Scientist: Which surface does this nanobody cover on its target, an Enterobacterales fimbrial biogenesis chaperone?

Target: MFAPSLSDDLPVNHAKELSWSKNGNQIIVKNPSAFYINFMFIKVNGQSIVMKDKNFVAPFSSASYSLPAGGGGKVEWKIINDMGGQSDLYQSSL

Starting nanobody: QVQLQESGGGLVQPGGSLRLSCIASGRTFSITLMGWFRQVPGKERTFVSGIDLGTGSTYYVNSVKGRFTISRDRAKNTVYLQMNSLKPEDTAVYYCAANAEFEEKTYWGQGTQVTVSS

Here is the predicted structure of the unmutated complex.
Amino acid sequence: MFAPSLSDDLPVNHAKELSWSKNGNQIIVKNPSAFYINFMFIKVNGQSIVMKDKNFVAPFSSASYSLPAGGGGKVEWKIINDMGGQSDLYQSSL
Amino acid sequence: QVQLQESGGGLVQPGGSLRLSCIASGRTFSITLMGWFRQVPGKERTFVSGIDLGTGSTYYVNSVKGRFTISRDRAKNTVYLQMNSLKPEDTAVYYCAANAEFEEKTYWGQGTQVTVSS
Repeated sequence: MFAPSLSDDLPVNHAKELSWSKNGNQIIVKNPSAFYINFMFIKVNGQSIVMKDKNFVAPFSSASYSLPAGGGGKVEWKIINDMGGQSDLYQSSL
Repeated sequence: QVQLQESGGGLVQPGGSLRLSCIASGRTFSITLMGWFRQVPGKERTFVSGIDLGTGSTYYVNSVKGRFTISRDRAKNTVYLQMNSLKPEDTAVYYCAANAEFEEKTYWGQGTQVTVSS
């Protein structure tokens, strides 16, 4: 009988769990997981979000960014996984 | 706004158990996440456990998996943290936290002291 490690969860396993919402001219991401999520990029309607030094969202926390022109629509994102590579592309509606 | 009130902290021996409660009140209609952080003097608050109120999914920091269980009572806007097999390293002030869907802000309770000592 095998007993797997209790600590093998990873941030990339939770990238799809991010939720996105709009508030005025801002987009807000919420991270329900226990991990820091580091973004490779965030796009809204094909336009990249300016993140500067705020390219992550902390565990059980939120971050906000200015929306590009055009307002809501489709948000797309990739994260940097623990091995230094990129995640799959994820997407959601606003 | 949202107010959070913790209860259930106390002094317990290593290996013991405690159950924390957090009641949310006020404008609770948009709260989507509730959970627990803890803080020792001189350090930042760190995540312990959380629950997504929409999906029911639960989340734990690795150091508490298998020992702590988060649950909720939807009708009472209450979350619970059952803490079993407590260790001295679990000694901290435990804070209830909540996030609302359309706000960046995290709401915090006042904290409840948990002390695990012989």

Colleague: It covers target loops around P32 and F60, neighbouring strands including K30, and helical H14 and E17. Numbering is sequential along each chain, with no antibody scheme. All structures and outcomes here are computed, and none has been measured.

Scientist: The nanobody's K105, in CDR3, has no lasting target contact. What would you expect the replacement K105D to do to binding?

Colleague: Probably nothing. Aspartate finds no partner either, so the baseline, our best design so far, stays.

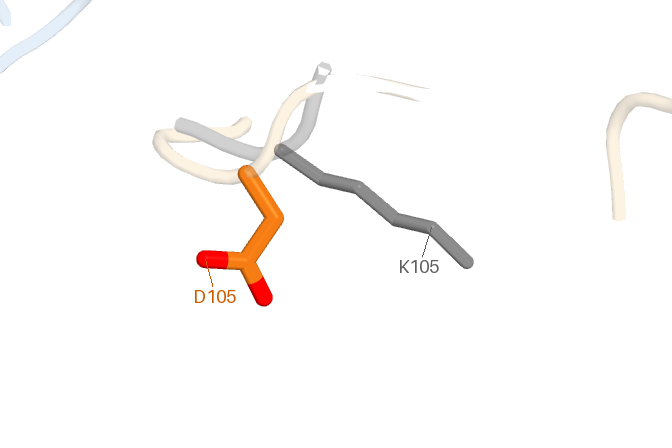
K105D has no target residue close enough to draw; close-ups show old side chains gray, new ones orange and target residues blue. Throughout, dashed lines are the polar contacts of just the one model drawn; the discussion ignores those that don't recur across predictions.

Scientist: S57 in CDR2 also lacks a steady contact. Should I expect S57R to boost binding?

Colleague: Yes, a boost is predicted, and this mutant becomes the baseline. Arginine only grazes target E17, but their opposite charges may help.

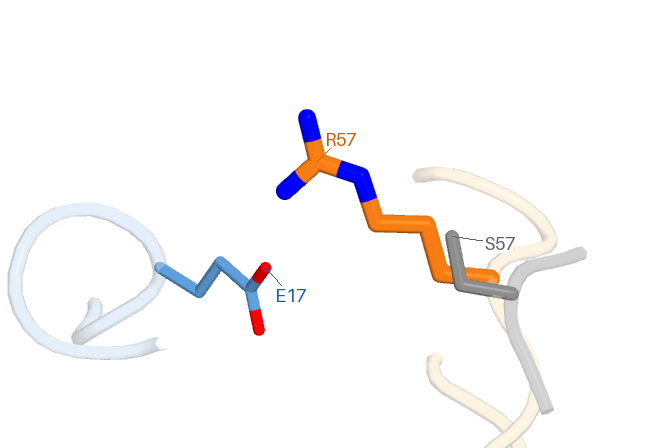
S57R with target E17.

Scientist: Y59 in CDR2 lies against target H14, E17, P32 and S33, hydrogen-bonding to E17; E101 in CDR3 brushes target S21 and K30. Is binding worse or better with Y59F plus E101P?

Colleague: Worse, in the prediction. Phenylalanine keeps only P32, while proline grazes target I28 and S62. Despite new contacts elsewhere, CDR3 loses hydrogen bonds to target N23, K30 and F60. The missing hydroxyl or a stiffened loop could be responsible.

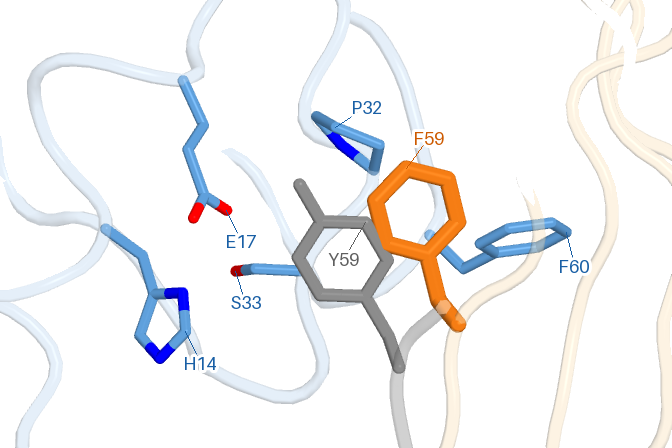
Y59F with target H14, E17, P32, S33 and F60.

Scientist: D52 in CDR2 just reaches target P32. Will D52V, with Y59K replacing that tyrosine, let the nanobody engage more strongly?

Colleague: No, far less strongly by prediction, with no reliable placement on the target. Lysine may be a poor substitute for a flat ring, though valine could contribute.

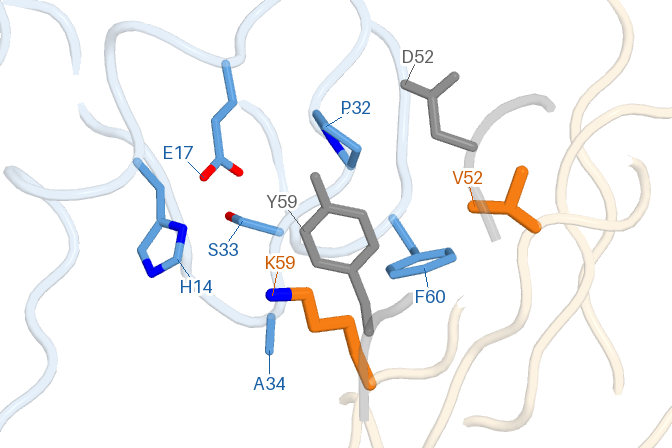
Y59K and D52V with target H14, E17, P32, S33, A34 and F60.

Scientist: G50 in CDR2 skims target F60, and the backbone of A100 in CDR3 hydrogen-bonds to target K30. What would you expect from G50Y with A100D?

Colleague: Probably much weaker binding. The nanobody shifts: Y50 reaches target E17 and P32, while D100 only brushes target S62. Nanobody F47 leaves target F60, and Y59 leaves E17. Added bulk or the new charge may displace it.

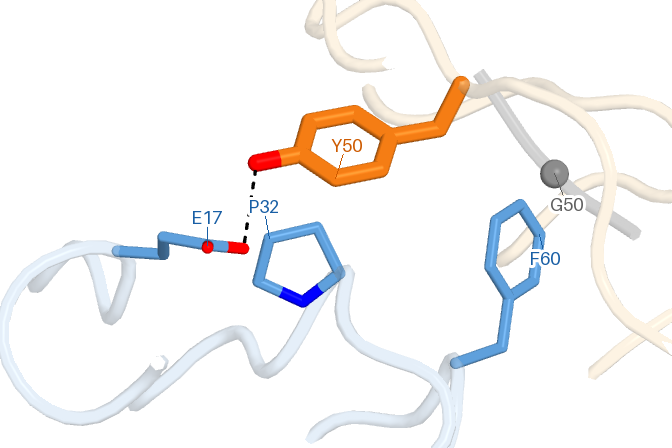
G50Y with target E17, P32 and F60.

Scientist: F102 in CDR3 rests on target S21, its backbone bonding to N23. Should I expect a boost from F102Y with Y59R, at the tyrosine over target P32?

Colleague: No, expect a steep decline. No dependable binding arrangement emerges. Losing the ring at 59 is a plausible cause, but F102Y is not tested alone.

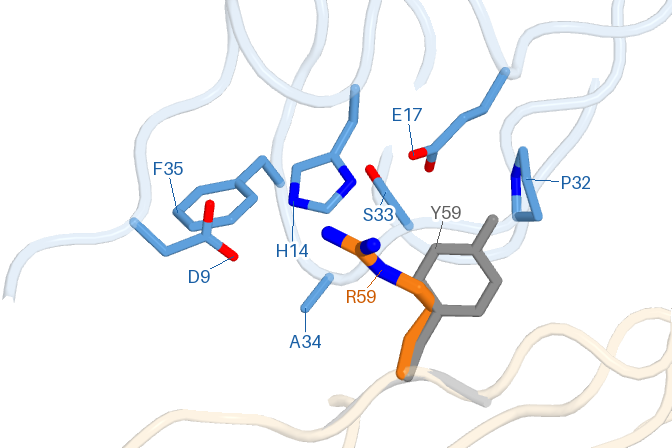
Y59R laid onto the earlier pose, with target D9, H14, E17, P32, S33, A34 and F35.

Scientist: G35 in CDR1 lightly touches target F60. Is binding worse or better with G35V plus A100W, at the alanine bonded to target K30?

Colleague: Far worse, as modelled, without a trustworthy pose. Both replacements add bulk, so either might crowd the interface.

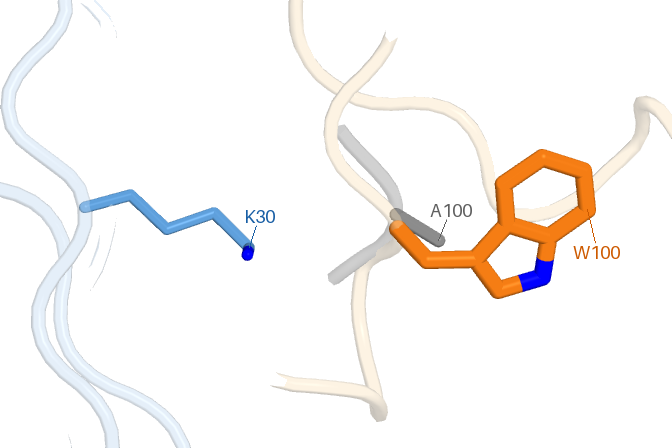
A100W laid onto the earlier pose, with target K30.

Scientist: Will A100L alone, at that same backbone link to K30, make it engage more strongly?

Colleague: Yes, more strongly by prediction, and it becomes the baseline. The backbone bond persists, while nanobody D52 settles against target P32 and E104 against target S64. Leucine adds no contact itself, so any benefit may be indirect.

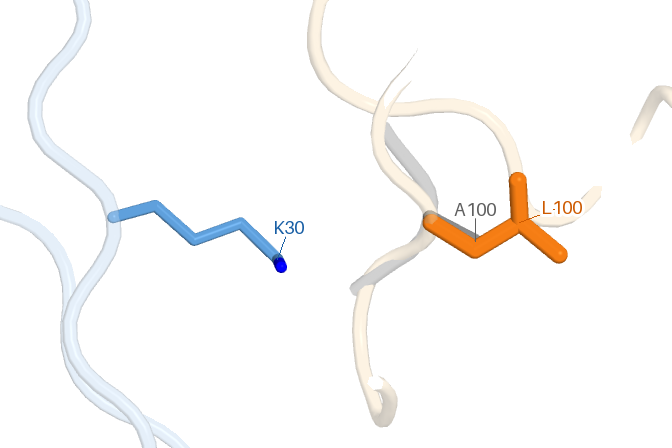
A100L with target K30.

Scientist: E103 in CDR3 also bonds to target K30 through its backbone. What would you expect E103R to do?

Colleague: Probably weaken binding. That bond survives, but nanobody D52 loses its packing with target P32. A positive charge near the target's lysine may be unfavorable, though the contacts don't establish that.

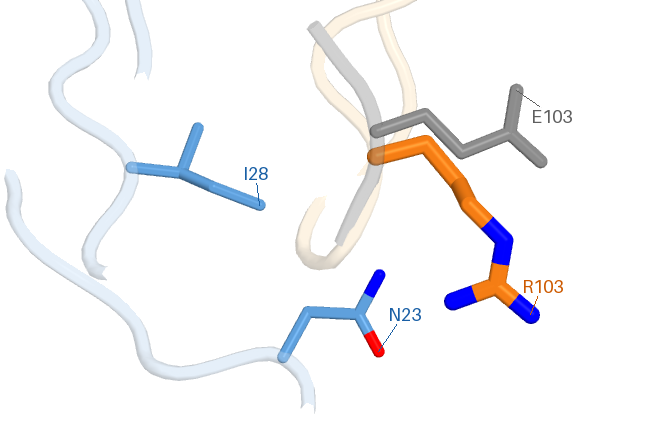
E103R with target N23 and I28.

Scientist: D52 now rests on target P32, and N99 in CDR3 hydrogen-bonds to target F60's backbone. Should I expect D52H with N99L to boost binding?

Colleague: Yes, a boost is predicted, and both enter the baseline. Histidine makes no stable contact, and nanobody Y59 packs less against target E17, but leucine nestles against target K30, F60 and S61. Nonpolar packing may outweigh the lost hydrogen bond, although neither replacement is isolated.

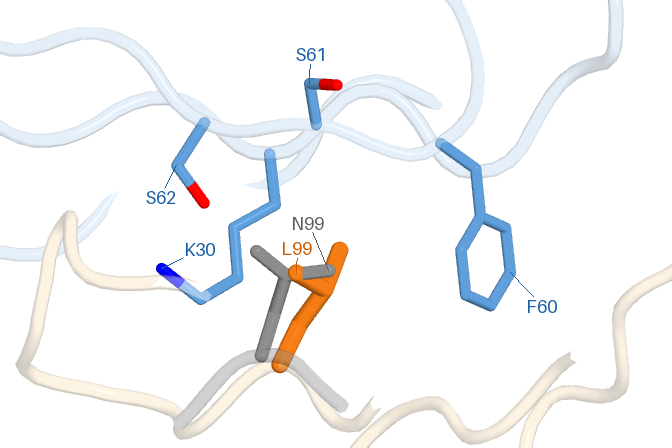
N99L with target K30, F60, S61 and S62.

Scientist: Y59 still touches target H14, P32 and S33 and bonds to E17, while E103 holds target K30. Is binding worse or better with Y59I plus E103A?

Colleague: Much worse, the predictions say, with no credible docking. Branched isoleucine may not cover the tyrosine's patch, but losing the glutamate could matter too.

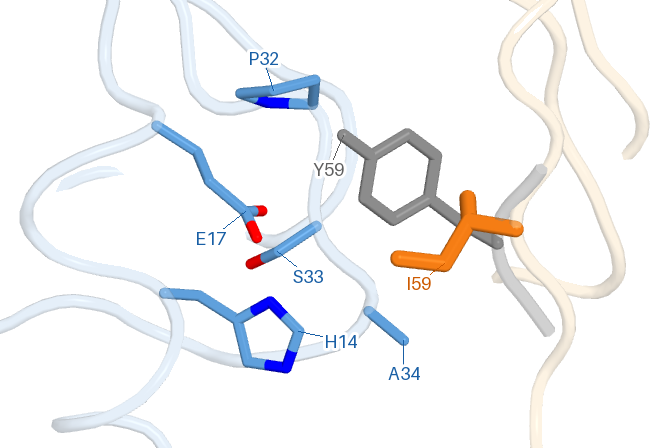
Y59I with target H14, E17, P32, S33 and A34.

Scientist: T55 in CDR2 has no regular target partner. Will T55S strengthen engagement?

Colleague: No, it is expected to bind about as strongly. Serine also stays clear, and we keep threonine.

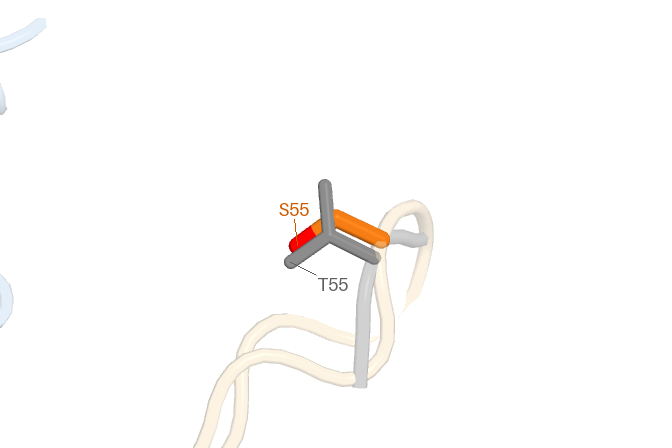
T55S, with no target residue close enough to draw.

Scientist: R57 now forms a salt bridge with target E17, while T106 in CDR3 has no steady contact. What would you expect from R57S with T106P?

Colleague: Probably far weaker binding. Proline meets target F60, but the salt bridge goes, nanobody Y59 loses target H14 and its hydrogen bond to E17, and nanobody F47 leaves target P59. The fit seems to rearrange; this pair alone cannot show which replacement drives it.

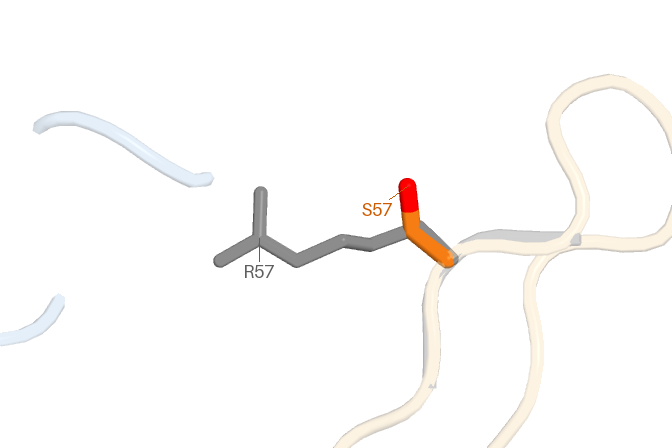
R57S with the old binder laid onto the new pose, and no target residue close enough to draw.

Scientist: S30 in CDR1 makes no persistent contact. Should I expect S30G to boost binding?

Colleague: No, expect no real change. Glycine is likewise out of contact, and the baseline stands.

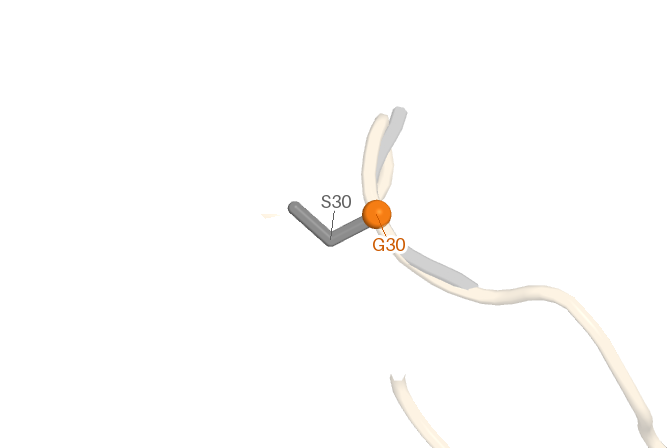
S30G, with no target residue close enough to draw.

Scientist: L33 in CDR1 sits against target P32 and F60. Is binding worse or better with L33R?

Colleague: Far worse, by prediction, and no convincing pose remains. This single replacement probably forces a long, charged side chain into a hydrophobic contact.

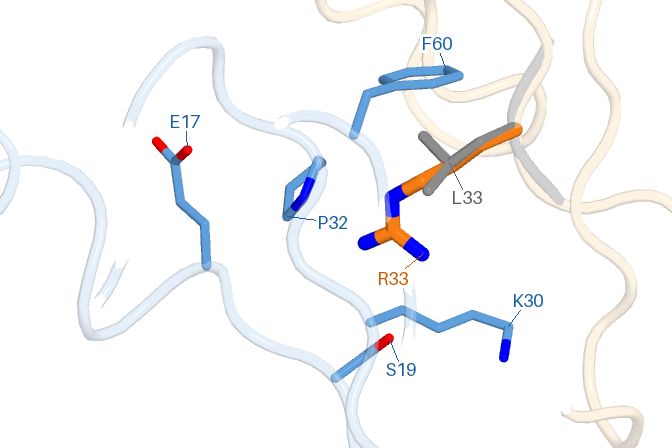
L33R laid onto the earlier pose, with target E17, S19, K30, P32 and F60.

Scientist: Will R57S by itself, at the arginine paired with target E17, make it engage more strongly?

Colleague: No, about as strongly, as modelled. The salt bridge disappears, along with nanobody Y59's contact with target H14 and hydrogen bond to E17, so these seem dispensable here. That points to T106P, alone or in combination, for the earlier drop. Arginine stays.

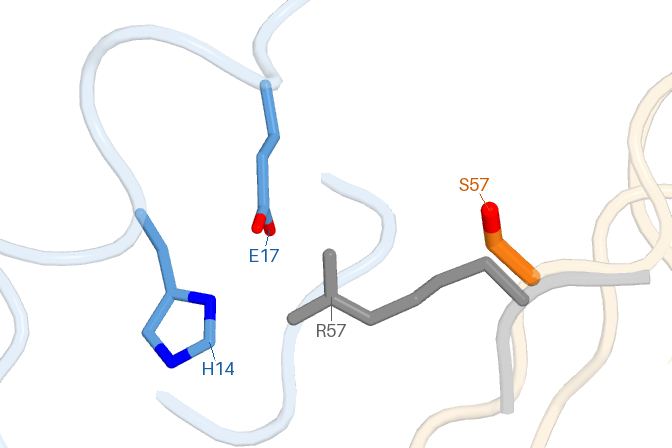
R57S with target H14 and E17.

Scientist: L100 bonds to target K30 through its backbone. What would you expect from reverting it with L100A?

Colleague: Probably nothing. That bond holds, though nanobody E101 loses a backbone bond to target S21. Leucine's earlier predicted advantage doesn't show in this baseline, and the contacts don't explain why.

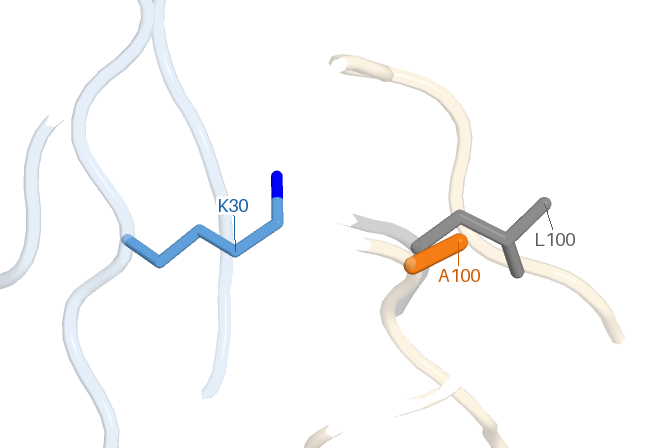
L100A with target K30.

Scientist: Should I expect a boost from L100V at that same K30 link?

Colleague: No, expect no change. Again the K30 bond stays and E101's bond to S21 goes. A backbone contact can plausibly accommodate several modest nonpolar side chains. We keep leucine.

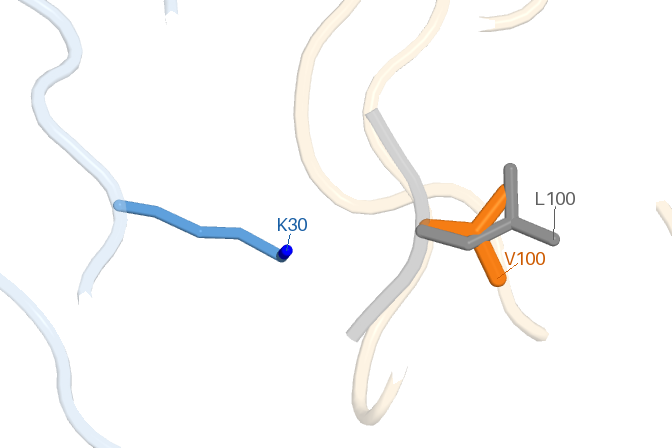
L100V with target K30.

Scientist: Is binding worse or better with R57K, at the salt bridge to target E17?

Colleague: Neither; it is predicted to be about unchanged. Lysine keeps the bridge and leans against E17, as suits another long, positive side chain. The baseline stays.

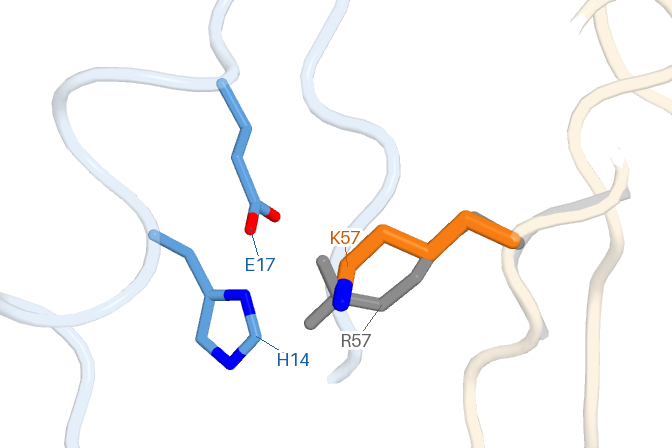
R57K with target H14 and E17.

Scientist: Which design comes out best overall?

Colleague: The one carrying D52H, S57R, N99L and A100L, whose predicted interface is confident and far better than the starting one.

Final nanobody: QVQLQESGGGLVQPGGSLRLSCIASGRTFSITLMGWFRQVPGKERTFVSGIHLGTGRTYYVNSVKGRFTISRDRAKNTVYLQMNSLKPEDTAVYYCAALLEFEEKTYWGQGTQVTVSS

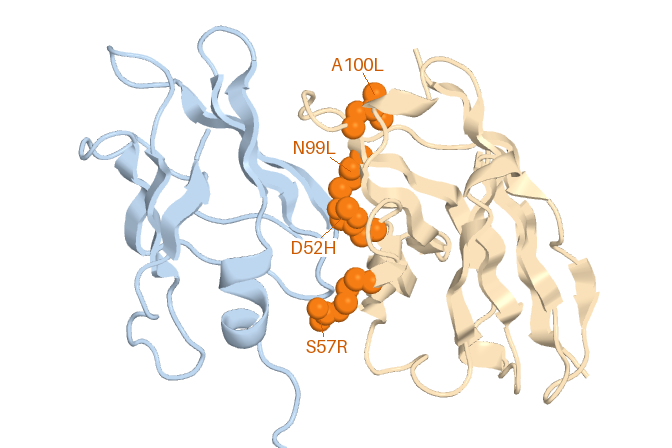
The final complex, with the target pale blue, the binder pale orange and side chains that differ from the start as orange spheres.

Scientist: So what does this target want from a binder?

Colleague: The predictions favor hydrophobic cover for target F60, supplied by nanobody L33, L99 and framework F37 and F47, with L33 and Y59 over target P32. They favor tyrosine at 59, although every replacement there came with another change. CDR3 positions 100 to 103 supply backbone bonds to target S21, N23 and K30, while E104 lies along target S62 to S64. Alanine, valine or leucine suits position 100, and a positive residue at 57 complements target E17 but is optional in the final design.

The predictions argue against arginine at nanobody positions 33 and 103. With less certainty, because these come from paired replacements, they also discourage enlarging G35 or G50, aspartate or tryptophan at 100, and proline at 101 or 106.